User: The target is a GH16 domain-containing protein from an unclassified Streptomyces, and the binder is a 68-residue minibinder.

Target sequence: MHIRMWRGPYGPVHSAAVVPKKLMGQRYGKYEERFRVSKPAVGYKSAHLLWPVVNDGCSEIDFPELEWTETIAAFTHPSDCSRQDAFDTGRRWTSWHTSTIEWRPGCVRYFLDGRLVGQSTRGIPDRPMTWVLQNEAALNGDRAAPNSWAQMDIAYVKGWTWG

Starting binder: MKSFKPVFEVELSDNNLVGGVNVESLLEDFPVFLLDEDGEIEEAYGADPDTVEYAREMFRKRRERRKR

Predicted structure:
């Protein structure tokens, strides 16, 4: 799957989000994708995430995330809206990687290429969430140049229930 | 005994294109949202109206939190 992002000569950044329909509204589960970014273009990023079905703005599980010019990161947003946990994988977006989220009662684990890169046990989400593979324009001061583009390639998507 | 049990697996090819008009081969498994830089939905494919509204509110809330 090719997710093309771009900016025309006079317009906004154009991005996309895709949603694995069969995985919508799971409480807990395992979520895996294999991806690569074409180039580390300024102003383009990912925020692939689990977000609450109730849409209340707390409880969030983010992996892979960050600007494509940075290293790949993961973030856990606790159910009480307290301070997030953050994990830096140290890996760049421009080679193939497999990200895995394991989410179970009281624990979230992040794996990159089969290696544990982060774990959270504080305020772990315990309500149904939807997995959203969102790419977006960066919100810091660095906008994508006019006539620029970048692309994420996704080779596969996998999901598991917990129970 | 609780465990992770497989429920979904899809292999994707170079013929699956998102970003522009060429999304039809994905829509059985993947609702698609085309977005501007403000997170506003430009186009939505393969999603029912309740899913579109959920996504719109999610994109809005995420953007509001990030503007801080």
């Amino acid at each position: 799957m090719h997710i093309r992002m771009w900016r025309g000569p006079y317009g906004p950044v154009h991005s996309a989000a895709v949603v694995p329909k069969k995985l919508m509204g799971q409480r807990y589960g395992k979520y895996e994708e294999r991806f690569r970014v074409s180039k580390p273009a300024v102003g383009y990023k990912s925020a692939h995430l689990l977000w609450p079905v109730v849409n209340d703005g707390c409880s969030e599980i983010d992996f892979p995330e960050l600007e494509w010019t940075e290293t790949i990161a993961a973030f856990t947003h606790p159910s009480d809206c307290s301070r997030q946990d953050a994990f830096d994988t140290g890996r760049r977006w421009t080679s193939w990687h497999t990200s895995t989220i394991e989410w179970r009662p009281g624990c979230v684990r992040y794996f990159l290429d089969g290696r544990l890169v982060g774990q959270s046990t504080r305020g772990i989400p315990d309500r149904p969430m939807t997995w959203v593979l969102q790419n977006e324009a960066a919100l810091n001061g660095d906008r994508a140049a006019p006539n620029s583009w970048a692309q994420m390639d996704i080779a596969y998507v996998k999901g598991w229930t917990w129970g | 005994m609780k465990s992770f049990k497989p429920v979904f697996e899809v292999e994707l090819s170079d013929n699956n294109l998102v970003g522009g008009v060429n999304v039809e081969s994905l829509l059985e498994d993947f609702p698609v949202f085309l977005l501007d830089e403000d997170g506003e939905i430009e186009e939505a494919y393969g999603a029912d109206p309740d899913t579109v509204e959920y996504a719109r509110e999610m994109f809005r809330k995420r953007r509001e939190r990030r503007k801080r």

How does the starting design sit?

Advisor: Its strands pair with the target's through backbone hydrogen bonds. The binder's first strand follows the target's C-terminal strand, its second meets the N-terminus, and its fourth runs along target Ser15 to Val19. Its helix lies across target Trp51 and reaches Glu136. All structures and binding effects here are computed, with none measured.

User: What happens with p.Leu17Val, p.Pro31Ala and p.Arg63Glu in the binder?

Advisor: This variant is predicted to strengthen binding, and becomes the parent sequence for further mutations. Binder Val17 keeps leucine's contact with target His2 and adds Arg4. Ala31 gives up proline's packing against target Val19 but keeps the backbone hydrogen bond. Proline generally fits strands poorly, so its removal may help, though no mutation is isolated. Glu63 lands near target Glu136, a like-charge pairing that does not explain the gain.

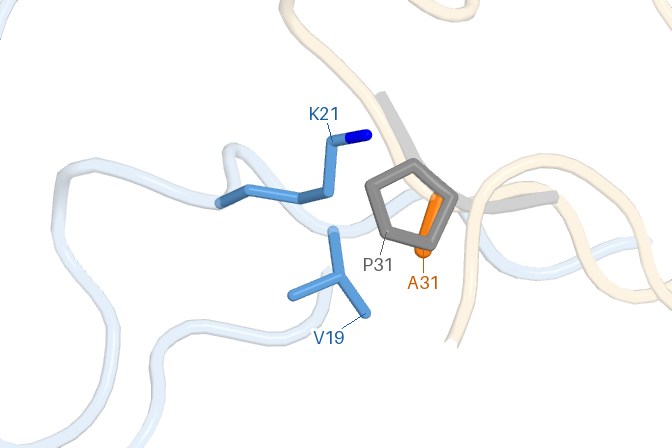
The p.Pro31Ala site beside target Val19 and Lys21, with the old side chain gray, the new one orange and target residues blue. These views use one predicted model apiece and draw its polar contacts as dashes; the description keeps to bonds found in a majority of the models.

User: What about p.Leu26Val and p.Glu42Asp?

Advisor: Predicted binding is about the same, so the parent sequence stays. Binder Val26 rests against target Met1 as leucine does. The shorter Asp42 loses the hydrogen bond to target His14, suggesting that this bond contributes little.

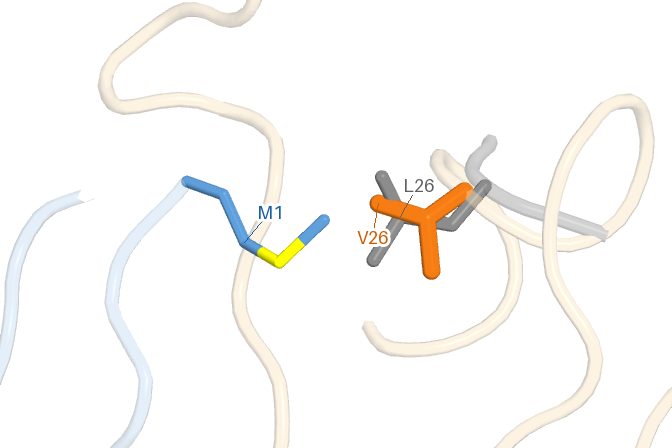
The p.Leu26Val site beside target Met1.

User: And p.Leu12Val, p.Tyr54Phe and p.Glu63Gln?

Advisor: Together they are expected neither to help nor to hurt, and are not kept. Lacking the hydroxyl, binder Phe54 loses hydrogen bonds to the backbone of target Trp51 and Pro52, yet still lies against Trp51, Val53, Asn55 and Thr130. The ring may therefore matter more than its hydroxyl. Val12 adds a backbone bond to target Met1, and Gln63 removes the like charge near target Glu136, so gains could also be masking a loss.

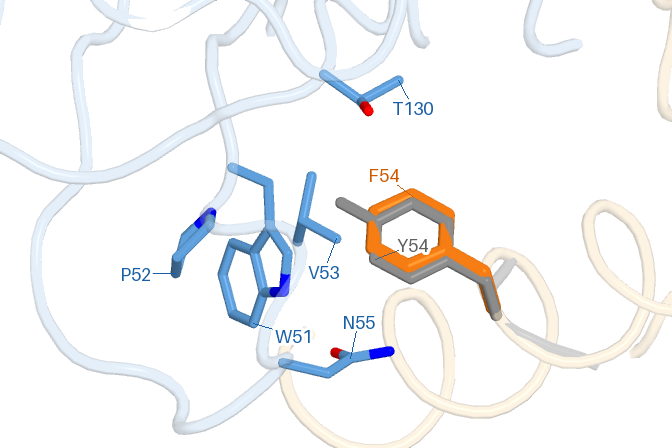
The p.Tyr54Phe site among target Trp51, Pro52, Val53, Asn55 and Thr130.

User: How do p.Pro6Ile, p.Ala31Ser and p.Glu42Leu fare?

Advisor: The variant is about as likely to bind, by the model, and is set aside. Binder Ile6 takes over proline's contact with target Trp160. Ser31 keeps the backbone bond to target Val19 but stops touching Lys21, while Leu42 cannot hydrogen-bond to target His14. Neither lost contact appears essential.

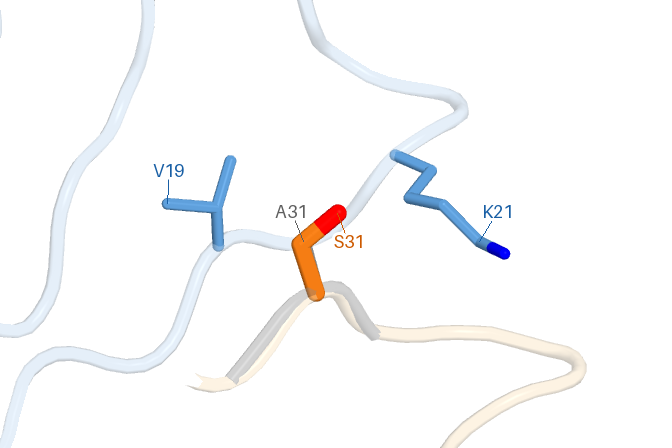
The p.Ala31Ser site with target Val19 and Lys21.

User: In the helix, what do p.Glu57Lys, p.Lys61Tyr and p.Arg62Lys do?

Advisor: They leave predicted binding essentially level, and the parent sequence stands. Binder Lys62 reproduces arginine's packing against target Leu49 and Trp51, its hydrogen bond to Gln134 and its salt bridge with Glu136. Either long, positive side chain seems to serve. Tyr61 stays against target Trp51, trading a hydrogen bond to Asn55 for contact with Asp56 and Gly57. Lys57 largely withdraws from target Asn55.

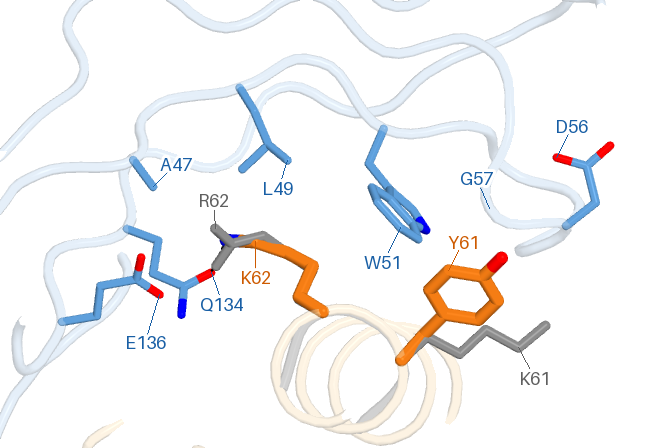
The p.Arg62Lys and p.Lys61Tyr sites near target Leu49, Trp51, Asp56, Gly57, Gln134 and Glu136.

User: What comes of p.Glu9Asn, p.Glu37Asp and p.Glu57Leu?

Advisor: No real change in binding is expected, and they are not adopted. Binder Asn9 loses the salt bridge with target Lys158. The shorter Asp37 loses the one with target Arg143 while staying hydrogen-bonded to Val13, and Leu57 only grazes target Asn55. These salt bridges may add little, as is common where water competes for charged groups.

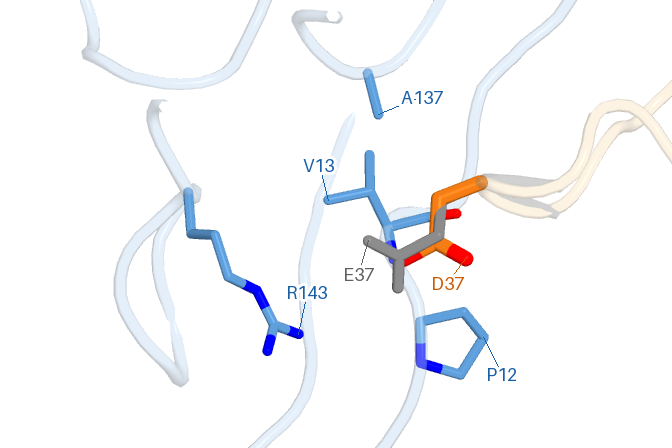
The p.Glu37Asp site with target Pro12, Val13, Ala137 and Arg143.

User: And p.Asn16His, p.Ala31Val and p.Glu42Leu?

Advisor: By the model, this variant is about as likely to bind as the parent sequence, which remains. Binder His16 preserves the contacts with target Met1 and His2, and Val31 those with target Val19 and Lys21. Leu42 again forfeits the bond to target His14. Alanine, serine and valine all seem acceptable at binder position 31, plausibly because its backbone does the pairing.

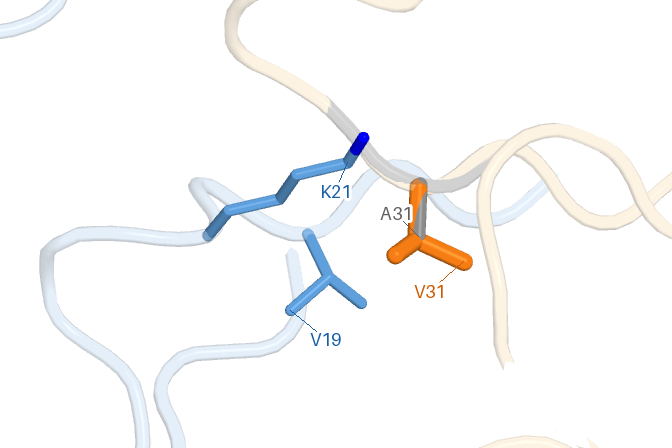
The p.Ala31Val site next to target Val19 and Lys21.

User: What is the effect of p.Lys5Gln, p.Phe33His and p.Leu35Glu?

Advisor: They are predicted to weaken binding and are dropped. Binder His33 loses phenylalanine's packing against target Val19, and Glu35 replaces leucine's packing against target Gln134 with a hydrogen bond. Binder Phe59 also loses touch with target Ala17 and Gln134, so the polar replacements may be loosening a hydrophobic cluster. Gln5 loses a bond to the backbone of target Gly163, which could contribute too.

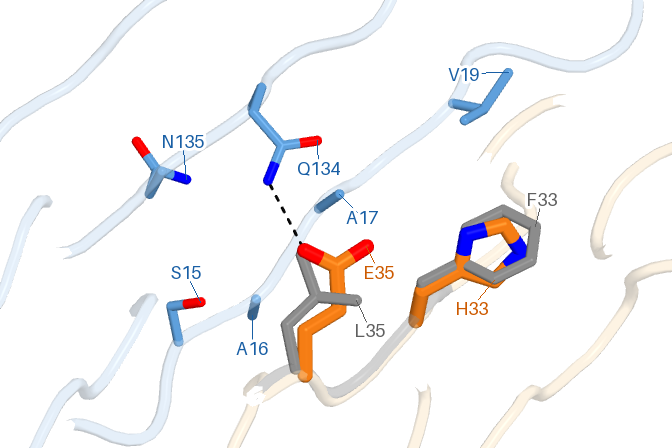
The p.Leu35Glu and p.Phe33His sites near target Ser15, Ala17, Val19 and Gln134.

User: How about p.Phe4Arg with p.Phe33Glu?

Advisor: This pair is expected to hurt binding, so the parent sequence stays. Binder Phe4 nestles among target Gly29, Lys30, Glu102, Trp103, Trp160 and Trp162, whereas Arg4 makes only a backbone hydrogen bond to Trp160. Binder Lys2 and Ser3 lose their contacts as well, and Glu33 no longer leans on target Val19. Charged groups probably substitute poorly for these rings, though their shares of the loss cannot be separated.

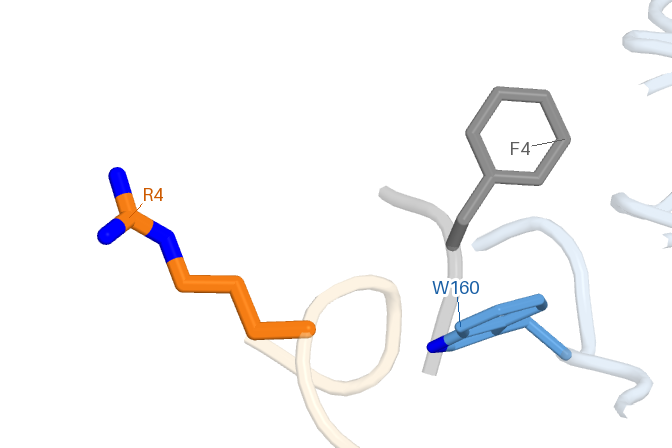
The p.Phe4Arg site by target Trp160, with the old binder overlaid on the new pose.

User: What do p.Val17Asn and p.Phe59Leu do?

Advisor: Modelled binding hardly moves, and neither is retained. Binder Asn17 exchanges packing against target His2 and Arg4 for a hydrogen bond to His2. The smaller Leu59 leaves target Ala17 and scarcely reaches Gln134, while binder Leu35 gains contact with target Ser15 and Ala16, perhaps compensating.

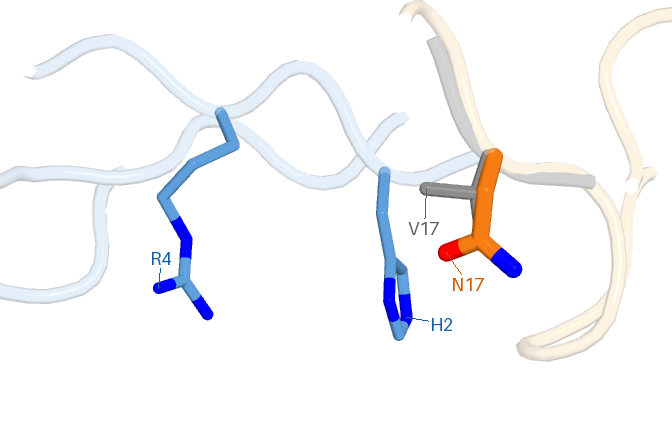
The p.Val17Asn site with target His2 and Arg4.

User: And p.Phe30Tyr with p.Leu34Ile?

Advisor: That variant is less likely to bind, by the model, and is discarded. Binder Tyr30 still touches target Val18, Val19 and Pro20 but loses Val157; a hydroxyl may be unwelcome in such nonpolar surroundings. Binder residue 34 only skims target Ser15 and Ala16 in either form, but neighboring binder Leu35 loses contact with target Gln134, so an indirect effect of isoleucine is possible.

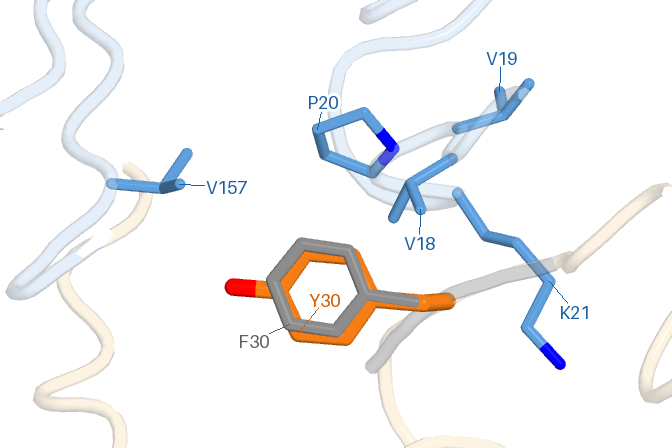
The p.Phe30Tyr site among target Val18, Val19, Pro20, Lys21 and Val157.

User: What happens with p.Asn15Val and p.Leu27Pro?

Advisor: They are expected to help binding, and both enter the parent sequence. Binder Asn15 has no lasting target contact, whereas Val15 lies against target Met1 and pairs its backbone with His2. Binder Leu12 and Val17 also gain contacts with target Met1, though Leu12 leaves target Ile154 and Tyr156. Valine's preference for strands may favor this rearranged pairing. Pro27 loses a backbone bond to target Lys21 but might stiffen its loop, so the credit belongs to the pair.

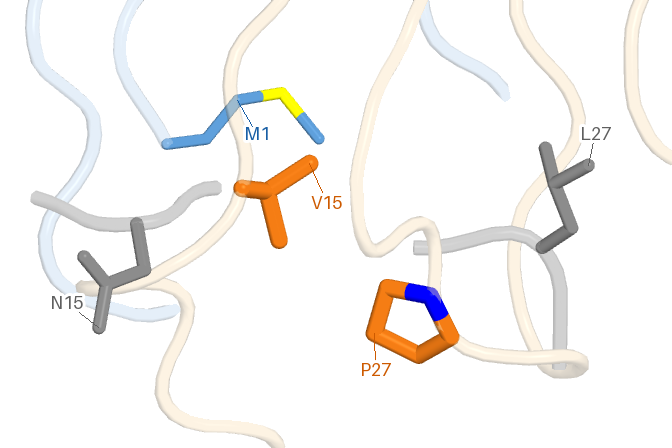
The p.Asn15Val and p.Leu27Pro sites and target Met1, with the old binder overlaid on the new pose.

User: How do p.Asn16Phe, p.Phe33Trp and p.Asp36Glu compare with that?

Advisor: The combination is predicted to weaken binding and is not kept. Binder Phe16 makes closer contact with target His2, Trp33 retains the contacts with target Ala17 and Val19, and Glu36 stays at the fringe of the interface, like aspartate. These contacts do not explain the decline, although tryptophan's bulk is one possible cause.

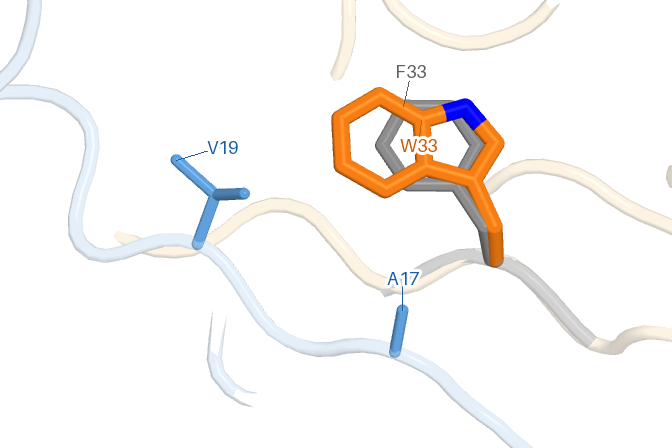
The p.Phe33Trp site beside target Ala17 and Val19.

User: What about p.Lys5His, p.Leu12Met and p.Glu28Arg?

Advisor: By the model, this variant is less likely to bind, so the parent sequence holds. Binder Met12 adds packing against target Ile154, Ala155 and Val157, His5 adds contacts with target Thr161 and Gly163, and Arg28 keeps the backbone bond to target Lys21. Nothing here accounts for the loss, a reminder that extra contacts need not improve a design.

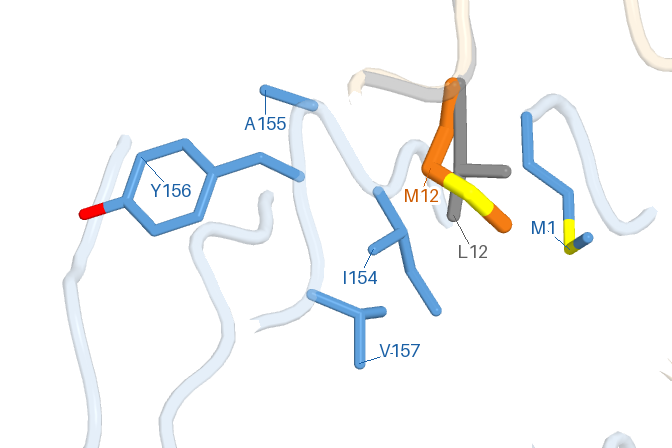
The p.Leu12Met site with target Met1 and Ile154 through Val157.

User: And p.Ala31Gly with p.Arg65Lys?

Advisor: The expected effect on binding is neutral, and they are left out. Binder Gly31 stays paired with target Val19 but has no side chain to touch Lys21. Lys65 preserves arginine's salt bridge with target Glu60 and adds a hydrogen bond to the backbone of Gly57, suggesting that either positive residue fits.

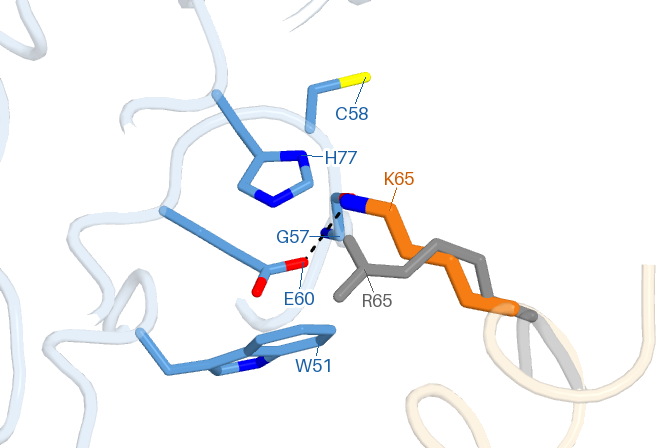
The p.Arg65Lys site near target Trp51, Gly57, Cys58, Glu60 and His77.

User: What follows from p.Phe4Leu, p.Phe33Trp and p.Phe59Ala?

Advisor: They are expected to hurt binding and are not carried forward. Binder Leu4 keeps most of phenylalanine's neighbors but loses target Trp103, and Ala59 is too short to reach target Ala17 or Gln134. Trp33 adds packing against target Ala17 and Val132, perhaps using the vacated space. Lost aromatic packing may be responsible, but both variants containing Trp33 fare worse, so it also remains suspect.

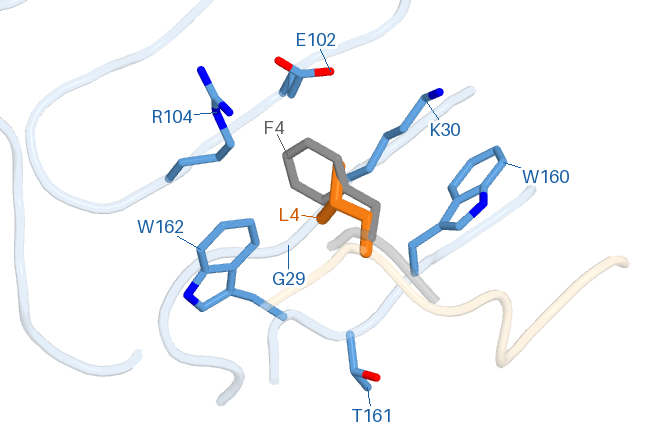
The p.Phe4Leu site among target Gly29, Lys30, Glu102, Trp160 and Trp162.

User: How do p.Ser13Glu and p.Val18Thr fare?

Advisor: They are predicted neither to strengthen nor to weaken binding appreciably, leaving the parent sequence unchanged. Binder Glu13 loses serine's backbone bond to target His2 and only brushes Met1. Thr18, similar in shape to valine, still rests against target Arg4, which may explain why it is tolerated.

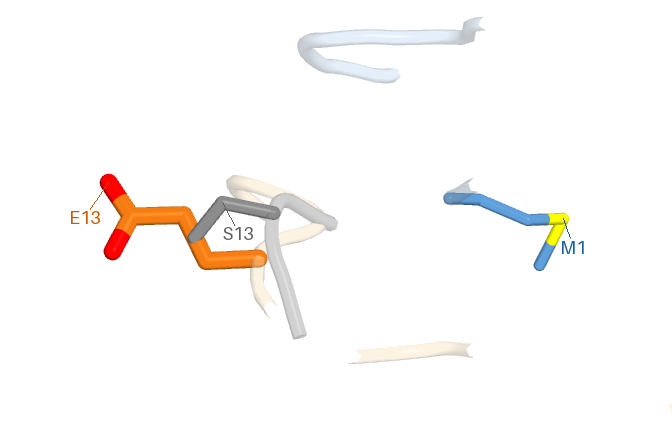
The p.Ser13Glu site beside target Met1.

User: Which design is best overall, and what does this target want?

Advisor: The best carries p.Asn15Val, p.Leu17Val, p.Leu27Pro, p.Pro31Ala and p.Arg63Glu. By the model, it is far more likely to bind than the starting design, and its interface is predicted with confidence.

Final binder: MKSFKPVFEVELSDVNVVGGVNVESLPEDFAVFLLDEDGEIEEAYGADPDTVEYAREMFRKREERRKR

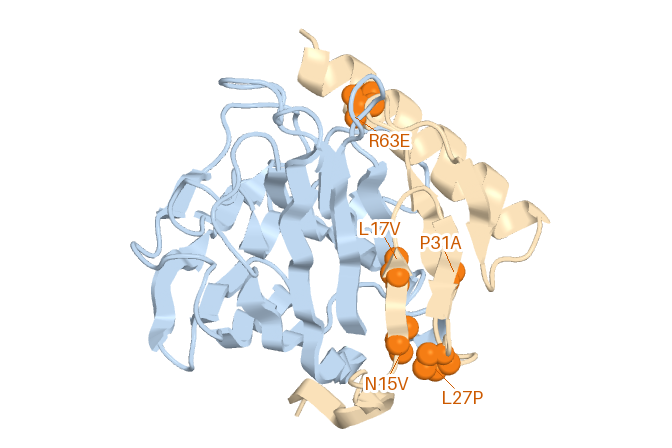
The whole final complex, with the target pale blue, the binder pale orange and side chains that differ from the start as orange spheres.

The predictions favor backbone pairing with both ends of the target chain and with its Ser15 to Val19 stretch. Valines at binder positions 15 and 17 appear to suit the N-terminal pairing, while position 31 accepts several small residues in place of proline.

They also favor keeping phenylalanine at binder position 4, beside target Trp160 and Trp162; at 30, against target Pro20 and Val157; and at 33, against target Val19. The helix appears best served by an aromatic ring at 54 and hydrophobic Met58 against target Trp51, with positive side chains at 62, 65 and 66 facing target Glu136 and Glu60. For positions 58 and 66, the evidence is contacts alone.

The predictions argue against charged or smaller residues at binder position 4, tyrosine at 30, glutamate at 35, and polar or bulkier residues at 33. Each of these appears alongside other mutations, so individual blame remains an inference.